# Reshaping a Minibinder Against Ribosome-Binding Factor A, Mutation by Mutation

The target is ribosome-binding factor A from the Bacteroidota/Chlorobiota group, a protein that helps the small ribosomal subunit mature. The binder is a 79-residue minibinder, changed by one or two mutations at a time. Every structure and every change in affinity described here is computed, not measured, however reasonable it may look.

Target sequence: MGVLQEKISKLIQQELSMLFQKDEHYWFEGTMVSVSVVRVTADLSLAKVYISAFGKKKPQEILDILNEHVHEVRFALGNRIKNKVRKIPELRFYIDDSLEYAQKIDELLKN

Starting design: SLSEKRVEEIKEIFRDQGLGRLVEPIQKKYNGEITLDELRRQIREGVKNPIRARLAVRFVDYYFITLAAEDEAEEAANQ

Backbone model:
Amino acid sequence: MGVLQEKISKLIQQELSMLFQKDEHYWFEGTMVSVSVVRVTADLSLAKVYISAFGKKKPQEILDILNEHVHEVRFALGNRIKNKVRKIPELRFYIDDSLEYAQKIDELLKN
Amino acid sequence: SLSEKRVEEIKEIFRDQGLGRLVEPIQKKYNGEITLDELRRQIREGVKNPIRARLAVRFVDYYFITLAAEDEAEEAANQ
């Protein structure tokens, strides 16, 4: 795990969390959205963004909105971090199911 | 009223999310029987996933603080 890779991951997580909390475009309408973790690939070309949601819209609906507007999200991110990175990574969104995954792993280890 | 309608919306969302046990605490907060702090505590205890708990707390804060303040401001402006 590279130091630069981890720095960029944390930067993107912080900036996207602020963008989604403000929700200036009102995409999430009555739904609280959080960025749980960001994982950037070793070549720094792709950021995998794991989100969680609670509210009027289901997590999958939030994912669909983010994918529909991925270029707008990347543009807004770029404006906030362009002076700190050489290249703005492409974004890919996933639903964070970490508790369910952790419970499944625990169950498998018991068997 | 608008305030009552919003409380019913919160309760429905919690039921839909599998958090029906928190519906009564939400009603109690609306009735003034418990504080928002106590509701927050019950959400944190009743929601196993800590990320979901934090989001659920932000969700009720939005309703009971932000939307309530907006409703009060609109009522005052109509006086």
């Amino acid at each position: 795990m590279g130091v630069l890779q981890e720095k960029i991951s944390k930067l993107i997580q912080q900036e996207l969390s602020m963008l989604f909390q403000k929700d200036e475009h009102y995409w999430f309408e009555g739904t609280m959205v959080s960025v749980s973790v960001v994982r950037v690939t070793a070549d720094l070309s792709l950021a995998k963004v794991y989100i969680s949601a609670f509210g009027k819209k289901k997590p999958q609906e939030i994912l669909d909105i983010l994918n529909e507007h991925v270029h707008e999200v990347r543009f807004a991110l770029g404006n906030r971090i362009k002076n700190k990175v050489r290249k703005i990574p492409e974004l890919r969104f996933y639903i964070d199911d970490s508790l369910e995954y952790a419970q499944k792993i625990d169950e498998l280890l018991k068997n | 009223s608008l305030s009552e309608k919003r409380v019913e919306e919160i309760k429905e969302i919690f039921r839909d999310q599998g958090l029906g046990r928190l519906v009564e605490p939400i009603q109690k907060k609306y009735n003034g029987e418990i504080t928002l702090d106590e509701l927050r505590r019950q959400i944190r205890e009743g929601v196993k996933n800590p990320i979901r708990a934090r989001l659920a707390v932000r969700f009720v804060d939005y309703y009971f603080i932000t939307l309530a303040a907006e409703d009060e401001a609109e009522e005052a402006a109509n006086q």

Residues are numbered along each chain as shown. In the starting pose, the binder's first and fourth helices gather around target F54, a strand residue with a large aromatic side chain. Binder I13, F14 and Q17 reach it from the first helix, L19 from the second, and L55, A56 and F59 from the fourth. L55, R58, F59 and Y62 also cover target M32, on a neighboring strand. At the edges, binder E9 forms a salt bridge with target K56, and binder N49, in a loop, rests on target L99, which belongs to a helix.

Each step tests its mutations on the template, the best design so far. A mutation is carried forward only if the prediction improves.

## Step 1: Q17K/I51Y

This step changes two positions. Q17, on the binder's first helix, lies against target F54. I51, at the beginning of the fourth helix, only grazes target S36, S52, D96 and S98. The mutations swap a neutral polar side chain for a positively charged one, and a compact greasy one for a larger aromatic with a hydroxyl.

Predicted affinity decreases sharply, and the template stays as it is. The model no longer settles on a reliable pose, so there are no new contacts to interpret. Nor can the loss be assigned to either mutation from this step alone.

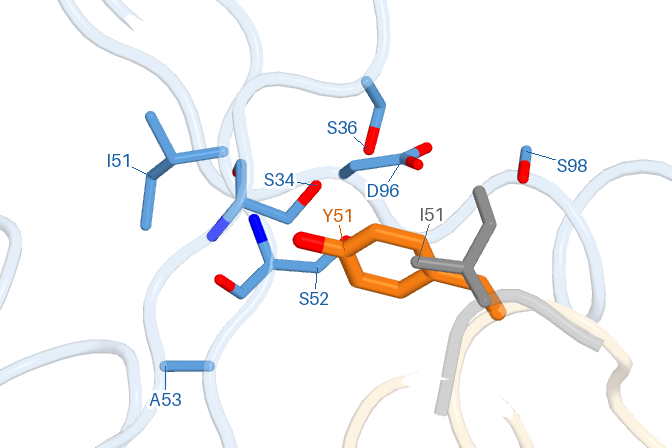
I51Y modelled on the earlier design's pose, with the old side chain gray, the new one orange and target residues including S36, S52, D96 and S98 blue. Dashes in these pictures mark polar contacts in a single prediction; the description keeps to bonds found in a majority of the models.

## Step 2: I13F

I13 sits on the binder's first helix and packs against target F54, G55 and K56. Phenylalanine keeps the position hydrophobic but makes it bulkier and aromatic.

The result is a large predicted loss, and the mutation is dropped. Again the binding pose cannot be trusted. Since both side chains are hydrophobic, the added size is the likelier problem, though without a dependable pose this remains a guess.

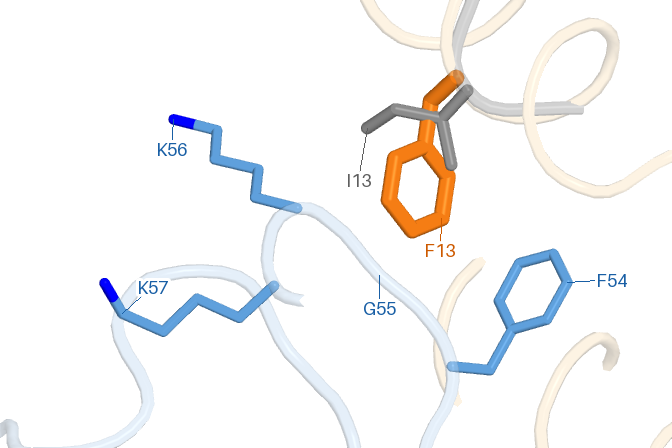
I13F modelled on the earlier design's pose, beside target F54, G55 and K56.

## Step 3: Q17K

Here the lysine at position 17 is tested by itself. In the template, binder Q17 lies against target F54; lysine is longer and brings a positive charge.

Predicted affinity again falls by a wide margin, so Q17 remains. Q17K is therefore damaging in this template even without I51Y. No reliable pose emerges, but one possible reason is that the new charge finds no partner here to repay the loss of a neutral side chain.

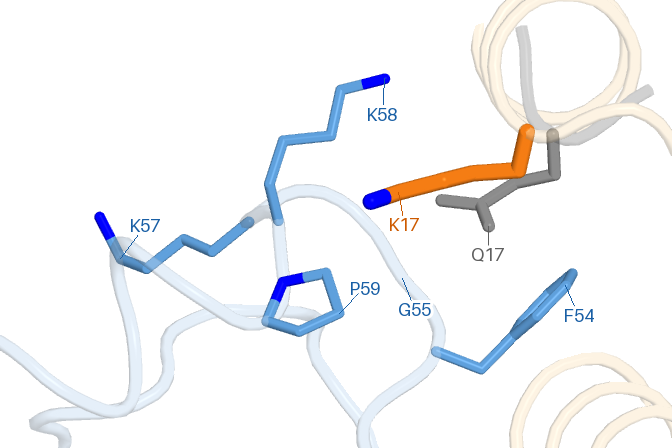
Q17K modelled on the earlier design's pose, near target F54 and G55.

## Step 4: N49Y

N49 is in the loop just before the binder's fourth helix, where its small polar side chain rests on target L99. Tyrosine offers a much broader aromatic surface.

Predicted affinity increases, and N49Y joins the template. Y49 now covers target A102 as well as L99, and the whole binder shifts. In the new pose, the backbone of binder D16 hydrogen-bonds to target K104, and binder R52 packs on target L99. One contact looks less welcome: binder R21 comes close to target K110, which carries the same charge. The gain probably owes something to the larger hydrophobic contact, but the shift means that Y49 may not account for all of it.

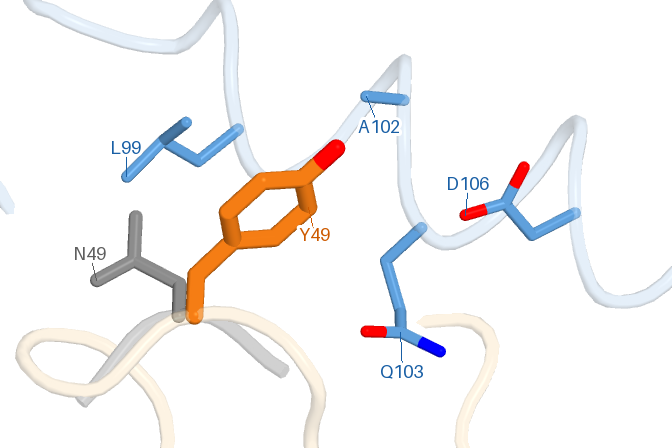
N49Y with the old binder laid onto the new pose, near target L99, A102, Q103 and D106.

## Step 5: F14L/L19F

These two mutations trade an aromatic and an aliphatic side chain between neighboring helices. In the template, binder F14 packs on target F54, while binder L19 touches target F54 and Q103.

The pair brings a predicted loss, and both mutations are set aside. Yet L14 and F19 keep the contacts of the residues they replace, and new hydrogen bonds appear: the Q17 side chain to the backbone of target G55, the G18 backbone to target Q103, and Y49 to target D106. Against that, binder L55 loses target A53 and binder A56 loses target F54. Looser packing around F54 may be the cost, but the step cannot say which mutation is responsible.

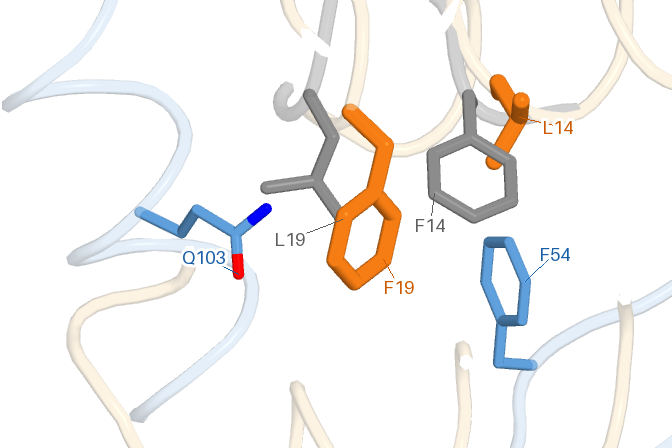
F14L and L19F beside target F54 and Q103.

## Step 6: R52Y

R52, on the binder's fourth helix, lies across target L99, E100 and Q103. Tyrosine gives up the positive charge for an aromatic ring.

There is no clear change in predicted affinity, so R52 stays in the template. Y52 keeps its contact with target E100 and Q103, loses L99 and reaches F54 instead. The aromatic surface gained seems roughly to balance the charge given up near E100.

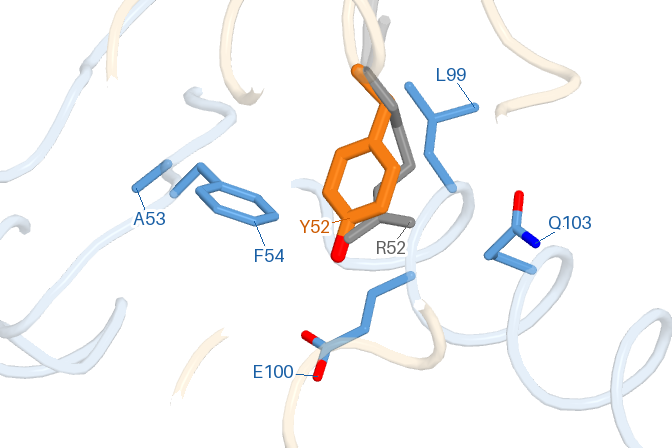
R52Y near target F54, L99, E100 and Q103.

## Step 7: I51Y

I51Y now returns without Q17K, in a template that carries Y49. Here binder I51 packs on target S36.

A large predicted loss follows, and I51 is kept. This time the pose can be read: Y51 hydrogen-bonds to target D96 and packs on L99. Elsewhere, binder I13 lets go of target K56, the D16 backbone loses its hydrogen bond to K104, and R52 no longer packs on E100. The larger side chain probably disturbs its surroundings more than its own new contacts can repay.

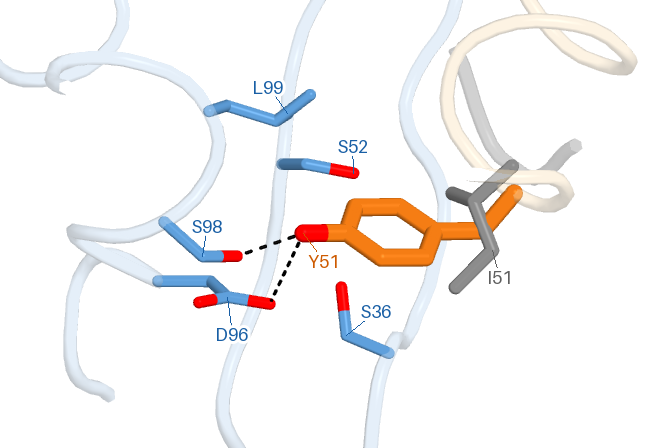
I51Y near target S36, S52, D96 and L99.

## Step 8: G18Q

G18 lies in the loop between the binder's first two helices and makes only slight contact with target K104, Q103 and E107. Glutamine adds a flexible polar side chain where there was none.

Predicted affinity stays about level, and the mutation is not adopted. Q18 finds no lasting contact with the target, and the hydrogen bond from the D16 backbone to target K104 disappears. A polar side chain that remains largely in solvent would be expected to contribute little.

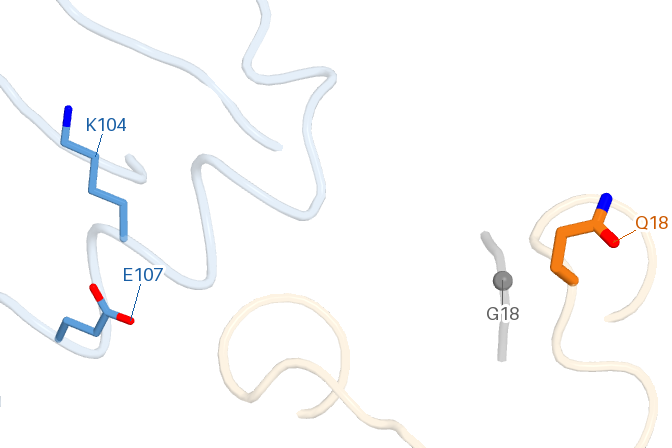
G18Q near target K104 and E107.

## Step 9: Y49H

The tyrosine at loop position 49 covers target L99 and A102. Histidine is smaller and more polar, but still aromatic.

The prediction barely moves, so Y49 stays. H49 touches the same two target residues, while the surroundings change in both directions. Binder E9 regains its salt bridge with target K56, and R21 moves away from the like charge of K110. In exchange, the D16 backbone loses its bond to K104 and R52 loses its packing on E100. These mixed changes are consistent with a level result.

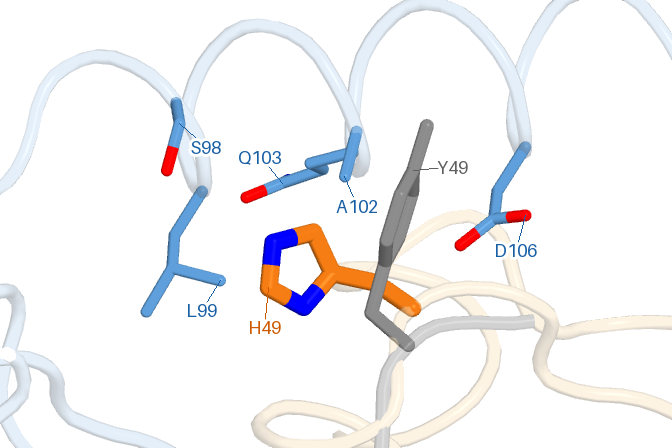
Y49H near target L99, A102 and Q103.

## Step 10: F14V

F14, on the binder's first helix, packs on target F54. Valine is also hydrophobic, but much smaller and not aromatic.

Predicted affinity is essentially unchanged, and F14 is retained. V14 still reaches target F54, and binder R52 now packs there too. That extra contact may make up for the smaller side chain.

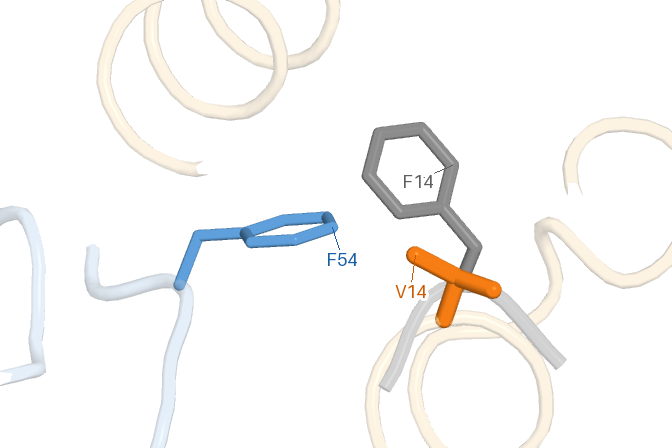
F14V beside target F54.

## Step 11: G20K

G20 is at the start of the binder's second helix, where it only brushes target E107. Lysine is long and positively charged, so on paper it could pair with that acidic residue.

Instead, predicted affinity decreases, and G20 remains. The binder adopts a different pose in which K20 has no steady contact with the target. Opposite charges nearby are evidently not enough here; the bulk added in place of a glycine may be what upsets the fit.

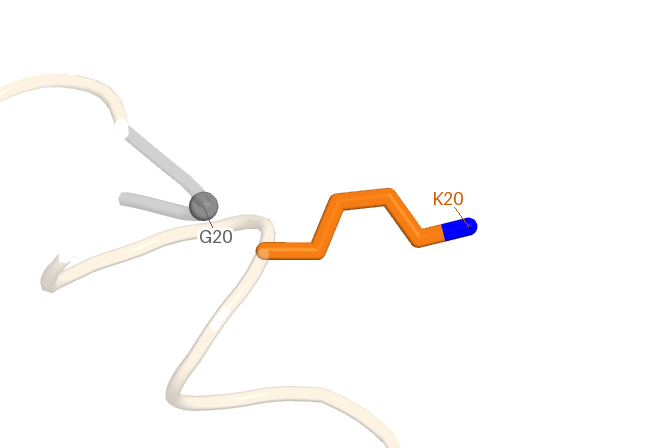
G20K with the old binder laid onto the new pose, in a view with no target residue close enough to be drawn.

## Step 12: F59W

F59, on the binder's fourth helix, packs against target F54 and G55. Tryptophan is aromatic too, but larger.

The predicted loss is large, and F59 stays. No dependable pose is found. Because aromatic character is preserved, the extra size is the most likely difficulty.

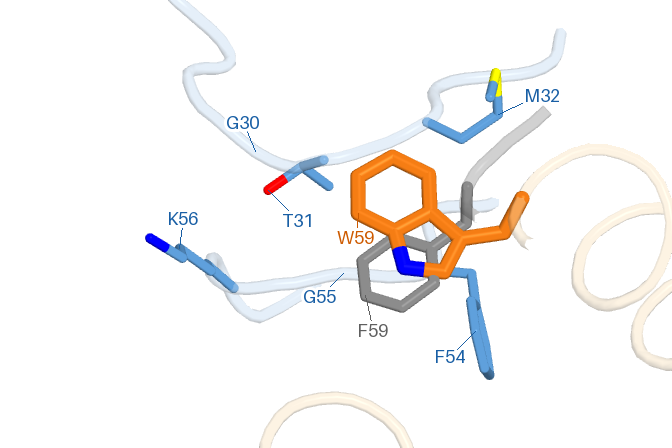
F59W near target M32, F54 and G55.

## Step 13: Q17Y

Binder Q17 still lies on target F54 in this template. Tyrosine replaces its amide with an aromatic ring and a hydroxyl.

Predicted affinity holds steady, so Q17 is kept. The Y17 side chain hydrogen-bonds to the backbone of target A53 and packs on both A53 and F54. Meanwhile, binder R52 loses its contact with target L99, which may offset the local improvement.

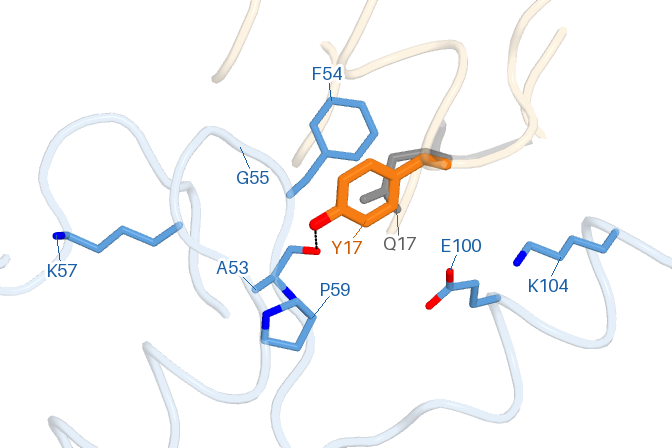
Q17Y near target A53, F54 and G55.

## Step 14: R58P

R58 is within the binder's fourth helix and packs on target Q21 and M32. Proline is short, uncharged and rigid.

Predicted affinity decreases, and R58 remains. P58 still touches target M32 but no longer Q21. Proline also tends to disrupt helices, a likely contributor to the loss.

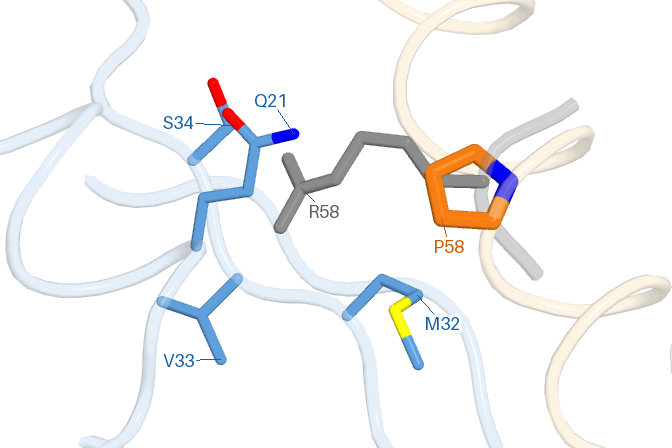
R58P near target Q21, M32 and V33.

## Step 15: Q17K/R52Y

This step combines two mutations already seen separately, now in the template with Y49. Binder Q17 packs on target F54, and binder R52 on target L99, E100 and Q103.

Predicted affinity increases, and both mutations enter the template. K17 keeps its contact with target F54 and forms a salt bridge with E100. Y52 touches F54, L99, E100 and Q103. Binder E9 pairs with target K56, and the backbones of L19 and G20 hydrogen-bond to E107. The opposite charges of K17 and E100 offer a plausible reason for the gain. R52Y alone made no clear difference, but Q17K alone has not been tested with Y49 present, so the credit belongs to the pair.

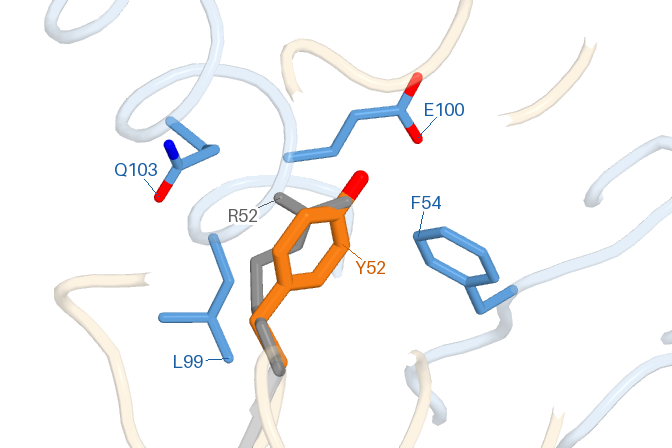
R52Y, from the Q17K/R52Y pair, near target F54, L99, E100 and Q103.

## Step 16: Y49H

Histidine is tried again at loop position 49, this time beside K17 and Y52. The tyrosine it replaces packs on target L99 and A102.

The outcome is a predicted gain, and H49 enters the template. H49 keeps target L99 but gives up A102. The K48 backbone gains a hydrogen bond to target Q103, while binder I13 loses G55 and the L19 backbone loses its bond to E107. These contacts do not clearly explain the improvement. The same mutation was neutral before K17 and Y52 were present, so its effect appears to depend on context.

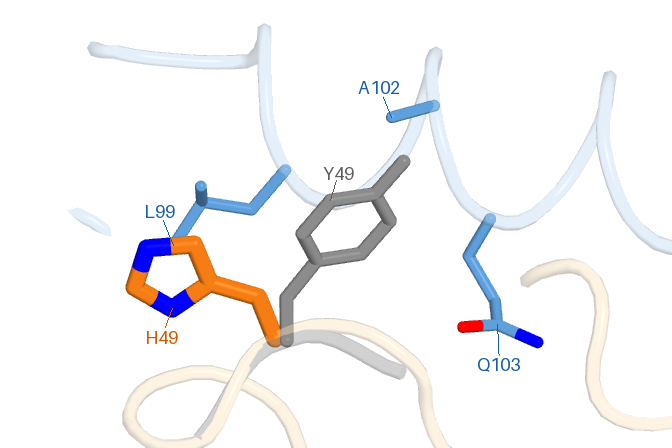
Y49H near target L99, A102 and Q103.

## The Design That Emerges

The best design carries Q17K, N49H and R52Y relative to the start, with a large predicted gain in affinity overall.

Final design: SLSEKRVEEIKEIFRDKGLGRLVEPIQKKYNGEITLDELRRQIREGVKHPIYARLAVRFVDYYFITLAAEDEAEEAANQ

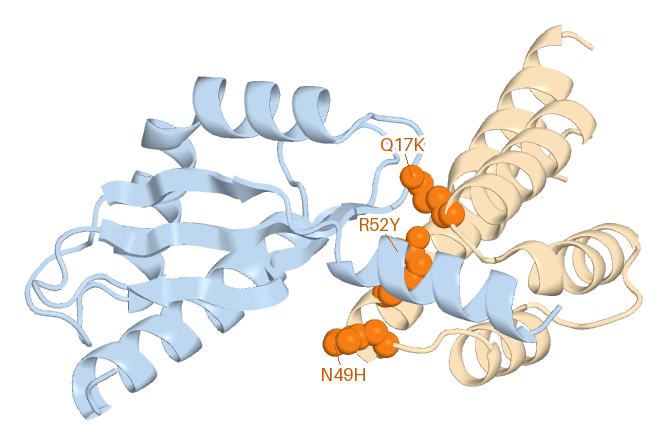
The whole final complex, with the target pale blue, the binder pale orange and the side chains that differ from the start shown as orange spheres.

## What This Target Wants From a Binder

The predictions favor a closely fitted hydrophobic center around target F54. Binder I13, F14, L19, L55, A56 and F59 supply it, with L55 extending over the strand that holds target M32. Size matters here: I13F and F59W both bring large predicted losses. Position 14 is more tolerant, since valine does about as well as phenylalanine. L19F is unresolved, because it was tested only together with F14L.

Along the target helix containing L99, E100 and Q103, the modelled interface favors mixed chemistry. Position 52 accepts arginine or tyrosine about equally when changed alone. Position 49 favors an aromatic side chain over asparagine, and histidine surpasses tyrosine only beside K17 and Y52. Position 51 should stay a compact hydrophobic, as tyrosine there is strongly disfavored.

Charge needs a partner and the right surroundings. Lysine at position 17 is costly in the starting design, yet belongs to a favorable pair once Y49 and Y52 are present, where it can meet target E100. At the edges, E9 opposite target K56 and Y62 near target Y26 and M32 look worth keeping, though neither was mutated.

Finally, the predictions advise against lysine at G20 and proline at R58, and see no benefit in glutamine at G18. A mutation that is neutral or harmful in one template can merit another trial after its neighbors change.